# Mutating a minibinder against glucose-6-phosphate 1-epimerase

Our target was glucose-6-phosphate 1-epimerase from Kickxellaceae: MSVEKINSSDGSLERIILKGQNKSSVEIYLYGATVTSWKSGGRERLFLSSQAKLDGSKAIRGGIPLVFPQFGPGELPQHGFARTRKWEFLDAFEHGESMVAQFRLTENEETLASKWPYKFILNYTVDLTATTLSTIIKYENTDTREFSFTSLMHTYFRVPDISSTVVRGLEGSLYANKITGADNVAEDRENVMIAENEDRVYINVPDTVSIKYGKEQVSVRRFNFEDVVLWNPWAEKAAEMSDFGDNEFKNMICVEPGTVSNRISLRPGQVISCGQLLAVNDVLA

We started from this minibinder: MKIRLIFEDDDPKLLDIIGRFYKDRLKKIPADSVEVFYSKSDNELIFIFFDKDNRVVSVRTKKVD

Predicted starting complex, target first:
Amino acid sequence: MSVEKINSSDGSLERIILKGQNKSSVEIYLYGATVTSWKSGGRERLFLSSQAKLDGSKAIRGGIPLVFPQFGPGELPQHGFARTRKWEFLDAFEHGESMVAQFRLTENEETLASKWPYKFILNYTVDLTATTLSTIIKYENTDTREFSFTSLMHTYFRVPDISSTVVRGLEGSLYANKITGADNVAEDRENVMIAENEDRVYINVPDTVSIKYGKEQVSVRRFNFEDVVLWNPWAEKAAEMSDFGDNEFKNMICVEPGTVSNRISLRPGQVISCGQLLAVNDVLA
Amino acid sequence: MKIRLIFEDDDPKLLDIIGRFYKDRLKKIPADSVEVFYSKSDNELIFIFFDKDNRVVSVRTKKVD
Repeated sequence: MSVEKINSSDGSLERIILKGQNKSSVEIYLYGATVTSWKSGGRERLFLSSQAKLDGSKAIRGGIPLVFPQFGPGELPQHGFARTRKWEFLDAFEHGESMVAQFRLTENEETLASKWPYKFILNYTVDLTATTLSTIIKYENTDTREFSFTSLMHTYFRVPDISSTVVRGLEGSLYANKITGADNVAEDRENVMIAENEDRVYINVPDTVSIKYGKEQVSVRRFNFEDVVLWNPWAEKAAEMSDFGDNEFKNMICVEPGTVSNRISLRPGQVISCGQLLAVNDVLA
Repeated sequence: MKIRLIFEDDDPKLLDIIGRFYKDRLKKIPADSVEVFYSKSDNELIFIFFDKDNRVVSVRTKKVD
């Protein structure tokens, strides 16, 4: 098990690679504290667009972008500022069978001049084992005022074929369809599949959602995030995005834990932890 | 170590498992606090251990059965 620290051409730290047991690994860019790769059993589990910009010029298109303090459009740029800032690397270490990396974001002059001008600490942790990846944010209000936010982990899963990919665990939930405008739609299917542009915000979701493709399965267990977003841009929307390969929608699905249907409110000094535990539960090979 | 339960804590089976896990594990983990989540879907407890600076130092899971 090892930690690799990789600098950019200007000598500053750019990214961290954790290597765990059984050919497991995770790669995290300091820009946005974005996980760009997760391998388990030597197999890549996350999708990263071939057209993604990894130079800090825009949000990384793939992996696990962190959305804070705003989901979607609003008074800030879409999805807020957390995914477009360079985070502080605090430490990386081995603990038992885990490799752990720790990152931090605080306010700066730009955020204090914005429409969301509050003091805060985000402590982001990535915990890697042979078969799991845990991503956890602890949010802290260090301001003298109460504030509220929406937040989400925008996870892009790599799949061999979207047309044969099944999401399980959503039965009994309600969703808002952001494409059609329908709201409070009951999800009655045990096996949810995507065959078109999909952008759904699920509420009342059971704790674990799983993604199955062929003999492989990844479970997404979330904690303190209330909602799950299901997204695939499909062909037309993918072609409109300059940072997304036109045909790559076939090889990804987003299953995104978040709190976006409501807002999280923190009083001064208050903290909350939210996150996900991703687990590989397949593989009989 | 401070223990926070992030679920309804009226199930004596869950409380008993948490108490035993505290005895077996918490003394050995250099942590300031632990947050305990329960997954009904998987019937499993999730323990997230934090240092005094609110950084995660360990994640553990425990099947209820």

Every structure here was modelled, so take each binding effect as a prediction rather than a measurement.

## Glu35Gln and Val56Ser

The first mutant, Glu35Gln with Val56Ser, was predicted to bind far worse than the starting design, our current lead. The binder's Glu35 had made a salt bridge with target Lys138 and a hydrogen bond to Ser273, while its loop residue Val56 rested on target Thr125 and Ile136. The mutant could not be placed reliably. Losing either the charge or the hydrophobic contact might have been responsible.

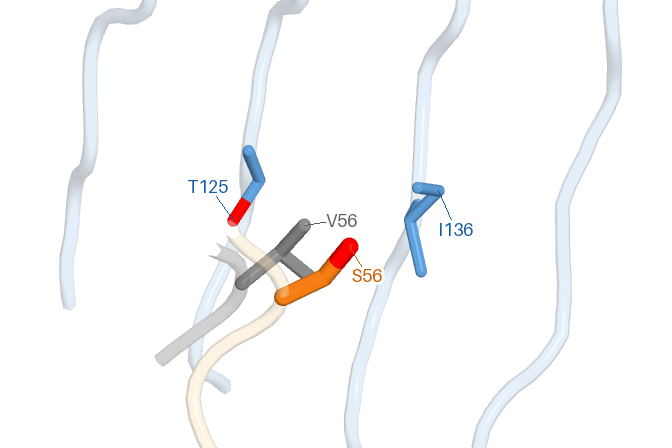
Val56Ser beside target Thr125 and Ile136, with the old side chain gray, the new one orange and target residues blue. In every panel, a dashed line is a polar contact in that particular model; the text goes by what most predictions agree on, which may be fewer bonds.

## Ile6Arg and Ile48Lys

Once Ile6Arg and Ile48Lys were introduced, the predicted interaction weakened sharply. Binder Ile6 had only grazed target Asn224, but Ile48, on the third strand, had nestled against target Ile136 and Phe223. No convincing complex emerged. A charge on that hydrophobic patch seemed the likelier problem, although neither mutation was tested alone.

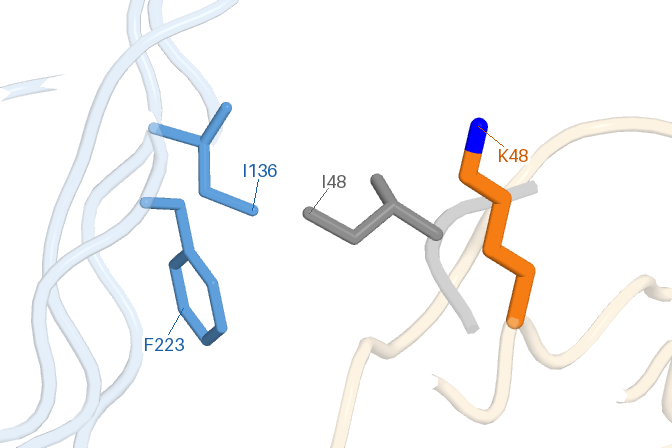
Ile48Lys with target Ile136 and Phe223.

## Asn54Asp

Asn54Asp was computed to lower affinity greatly. This loop asparagine had hydrogen-bonded to target Lys138 and Glu140, with a backbone hydrogen bond to Asn123. Aspartate gained a salt bridge to Lys138, but lost those bonds and brought its negative charge near Glu140. Binder Asp53 also lost its backbone bond to target Asn123, while binder Val57 picked up target Phe93. A neutral amide probably suited these oppositely charged neighbours because it could both donate and accept hydrogen bonds.

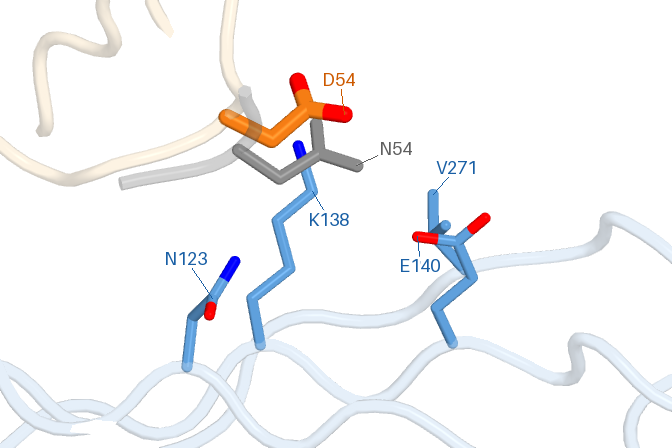
Asn54Asp among target Asn123, Lys138, Glu140 and Val271.

## Phe37Glu and Phe50Gln

Swapping in Phe37Glu and Phe50Gln left a much weaker predicted binder, with no dependable binding position. On the binder's strands, Phe37 had lain against target Phe223 and Asn224, and Phe50 against target Lys138. Polar side chains presumably could not replace those broad nonpolar faces, though we could not separate the two losses.

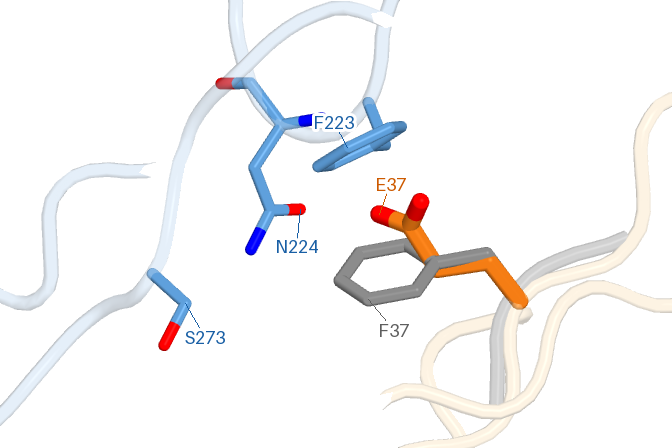
Phe37Glu, laid onto the earlier design's pose, near target Phe223, Asn224 and Ser273.

## Ile46Gln and Val56Leu

Ile46Gln with Val56Leu seemed to diminish modelled affinity severely. Ile46, on the binder's third strand, had leaned on target Arg221, and Val56 on target Thr125 and Ile136. The mutant's placement was uncertain. Glutamine may have been too polar, leucine too bulky, or both.

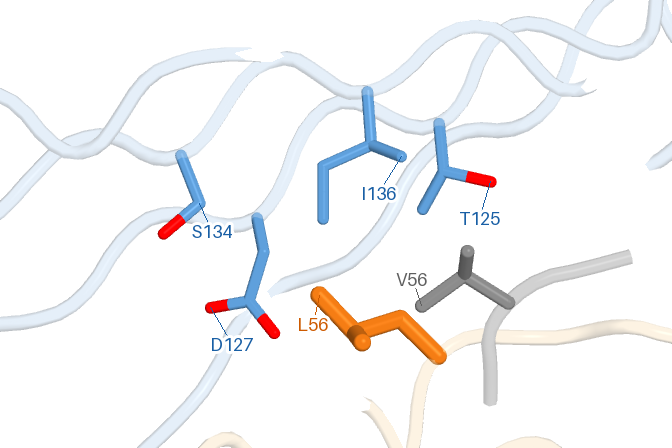
Val56Leu near target Thr125, Asp127, Ser134 and Ile136.

## Asp42Leu

The takeaway for Asp42Leu was that predicted binding deteriorated. This loop aspartate had formed a hydrogen bond with target Thr208 and a salt bridge with Arg221. Leucine still touched both but could make neither bond, which suggested that packing alone was a poor substitute for an acidic group here.

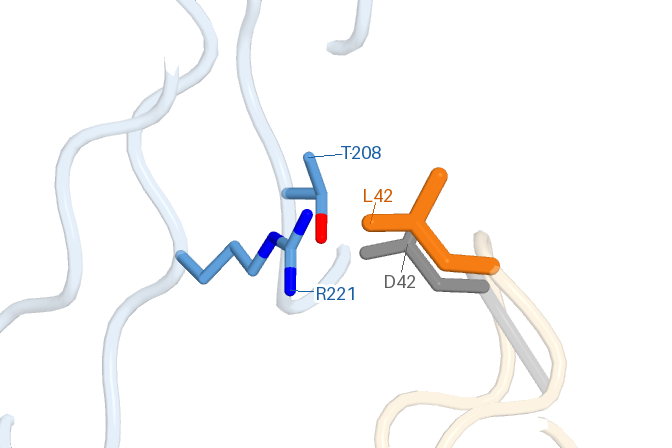
Asp42Leu beside target Thr208 and Arg221.

## Ser41Thr and Ser58Ala

The mutant with Ser41Thr and Ser58Ala was predicted to be a better binder than the current lead. In the binder's loop, Ser41 had merely skimmed target Pro206, Asp207 and Thr208. Threonine, which keeps the hydroxyl and adds a methyl group, hydrogen-bonded to Asp207 and settled against Thr208. On the fourth strand, Ser58 had brushed target His95 and Asp127, and alanine brushed only His95. The contacts pointed toward threonine without isolating its effect. Both mutations were carried forward.

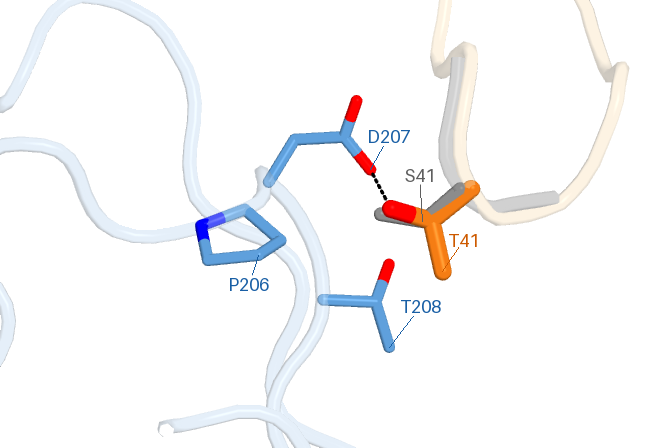
Ser41Thr with target Pro206, Asp207 and Thr208.

## Glu35Asn

Once Glu35Asn went into that new lead, the computed interaction weakened drastically, and no reliable complex formed. Asparagine is shorter than glutamate and uncharged, so from the binder's second strand it could not keep the salt bridge to target Lys138 and might not have reached Ser273. This time, position 35 alone accounted for the loss.

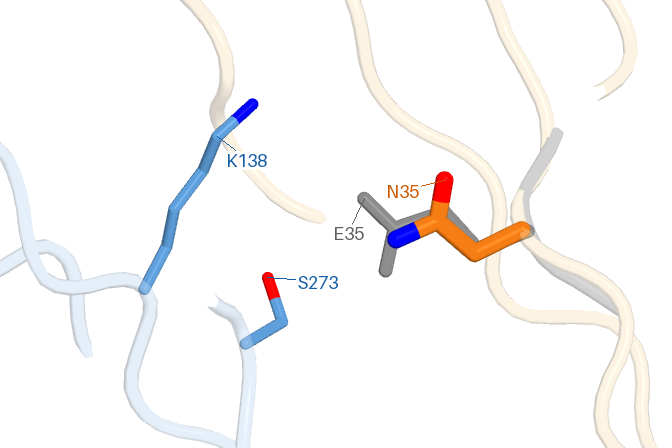
Glu35Asn near target Lys138 and Ser273.

## Val56Trp

Val56Trp came out as strongly affinity-lowering in the prediction. Valine had fitted against target Thr125 and Ile136 while making a backbone hydrogen bond to Gln102. With tryptophan, no trustworthy arrangement appeared. Its large ring probably crowded a site suited to a compact side chain.

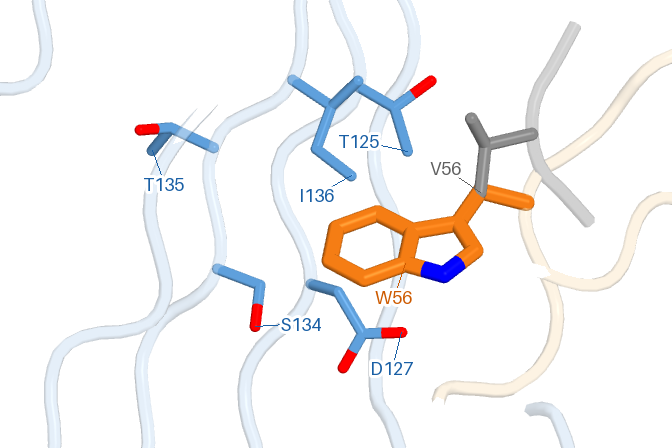
Val56Trp among target Thr125, Asp127, Ser134, Thr135 and Ile136.

## Ile46Leu

Swapping in Ile46Leu gave a stronger predicted binder. Where isoleucine had contacted target Arg221, leucine lay against Phe223, and elsewhere binder Ala58 now sat against target His95. These side chains are isomers that branch at different carbons, so shape plausibly let leucine reach the aromatic ring while staying just as hydrophobic. The mutation joined the current lead.

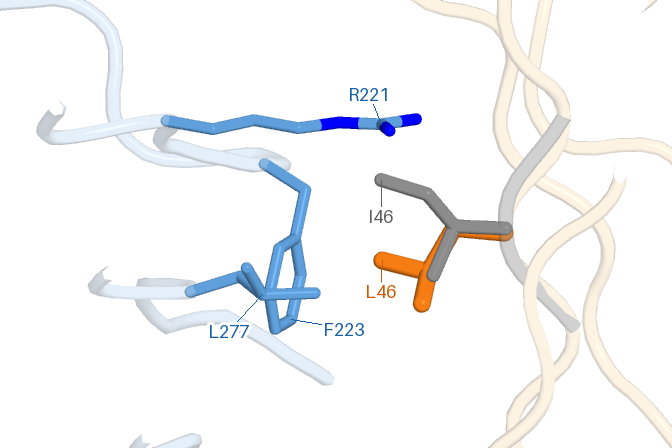
Ile46Leu with target Arg221, Phe223 and Leu277.

## Phe37Tyr and Glu44Arg

Phe37Tyr with Glu44Arg appeared to cut predicted affinity steeply. Tyrosine kept the contact with target Phe223 and added a hydrogen bond to Asn224. But Glu44, on the binder's third strand, had formed a salt bridge with target Arg221, which the new arginine hardly reached. Binder Ser39 gained contact with target Asp207, while binder Lys40, Thr41 and Asn54 lost interactions with target Asp207, Thr208 and Glu140, respectively. The charge reversal was the natural suspect, though it was never tested alone.

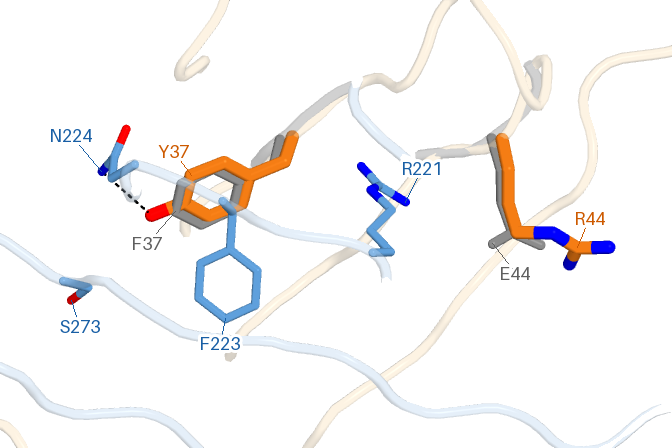
Phe37Tyr and Glu44Arg near target Arg221, Phe223, Asn224 and Ser273.

## Glu35Thr

For Glu35Thr, the message was that computed binding fell a long way. Glutamate's links to target Lys138 and Ser273 gave way to an unresolved complex. Like glutamine and asparagine before it, threonine was polar but neutral, so the position apparently needed negative charge, perhaps together with glutamate's reach.

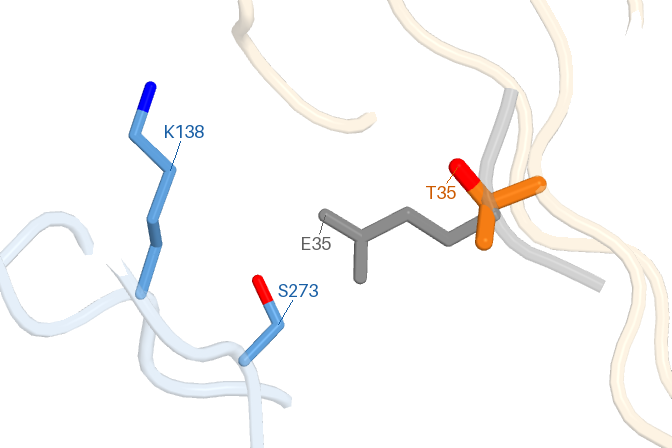
Glu35Thr beside target Lys138 and Ser273.

## Asp24Glu

The Asp24Glu mutant was predicted to bind about as well as the current lead. On the binder's first helix, neither side chain made lasting contact with the target, which probably explained why lengthening it mattered so little. The mutation was not kept.

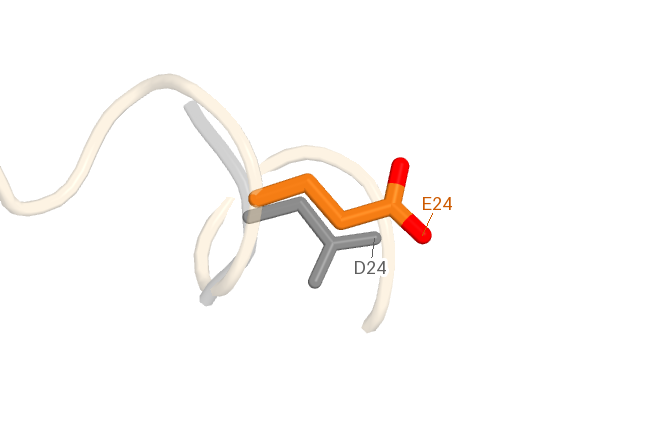
Asp24Glu, with no target residue close enough to be drawn.

## Phe50Glu and Val57His

With Phe50Glu and Val57His introduced, the modelled interaction became far weaker. Binder Phe50 had rested on target Lys138, while Val57, on the fourth strand, had only lightly touched target Phe93, His95 and Gln102. You might have expected glutamate to pair with the lysine, but no credible complex emerged. Losing the ring was a possible cause, as with Phe50Gln, yet both came with a second mutation.

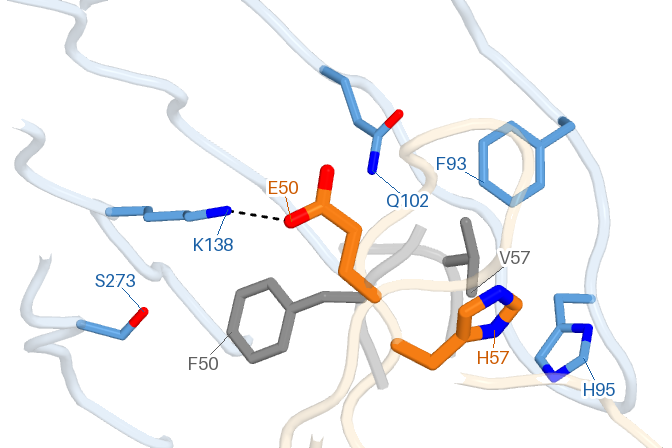
Val57His and Phe50Glu with target Phe93, His95, Gln102, Lys138 and Ser273.

## Asp42Glu

Asp42Glu was predicted to roughly preserve affinity. In the current lead, Asp42 no longer had its salt bridge to target Arg221. It touched and hydrogen-bonded to target Thr208, close to the like charge of Asp207. Glutamate kept only the packing, and binder Thr41 gained a backbone hydrogen bond to target Asp207. These changes may have cancelled out, with glutamate retaining the charge that leucine had lacked. Aspartate stayed.

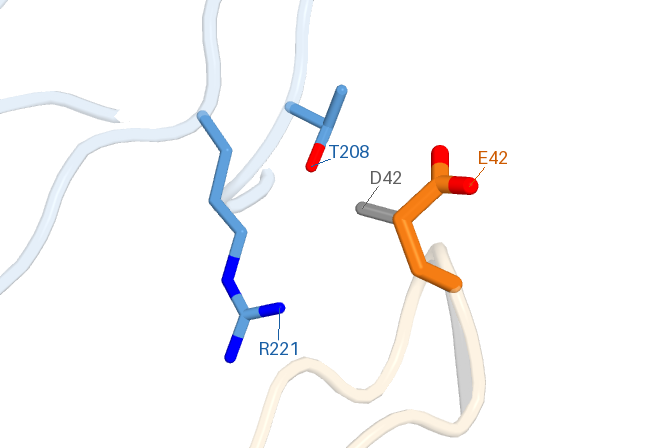
Asp42Glu near target Thr208 and Arg221.

## Ser41Thr, Ile46Leu and Ser58Ala together

The best design carried Ser41Thr, Ile46Leu and Ser58Ala. Its interface was modelled with confidence, and it was predicted to bind far better than the starting design.

This was its sequence: MKIRLIFEDDDPKLLDIIGRFYKDRLKKIPADSVEVFYSKTDNELLFIFFDKDNRVVAVRTKKVD

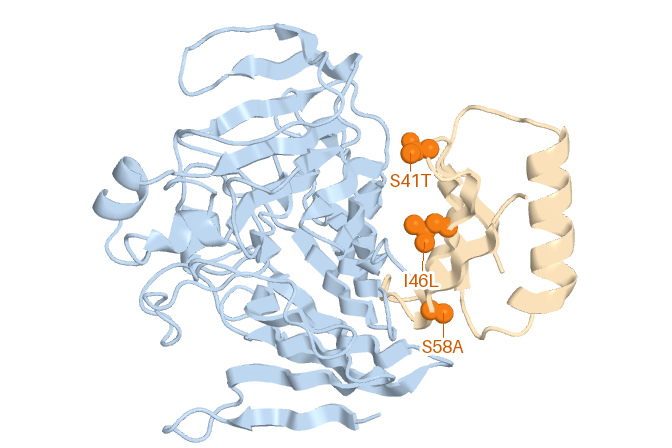
The whole final complex, with the target pale blue, the binder pale orange and side chains that differ from the start as orange spheres.

So what did this target want? Around its Ile136 and Phe223, the predictions favored well-fitted hydrophobic side chains on the binder: leucine at 46, compact valine at 56 and, judging from paired mutations only, isoleucine at 48 and an aromatic ring at 37.

Around target Lys138, they favored glutamate at binder position 35, neutral asparagine at 54 and, less certainly, phenylalanine at 50. Near target Asp207, Thr208 and Arg221, they favored an acidic residue at binder position 42, probably glutamate at 44, and threonine at 41, whose gain came together with alanine at 58.

They argued against neutralizing position 35, putting an acid at 54 beside target Glu140, making 42 hydrophobic or crowding 56. More tentatively, they disfavored a positive charge facing target Arg221 and polar replacements for the hydrophobic residues on the binder's strands.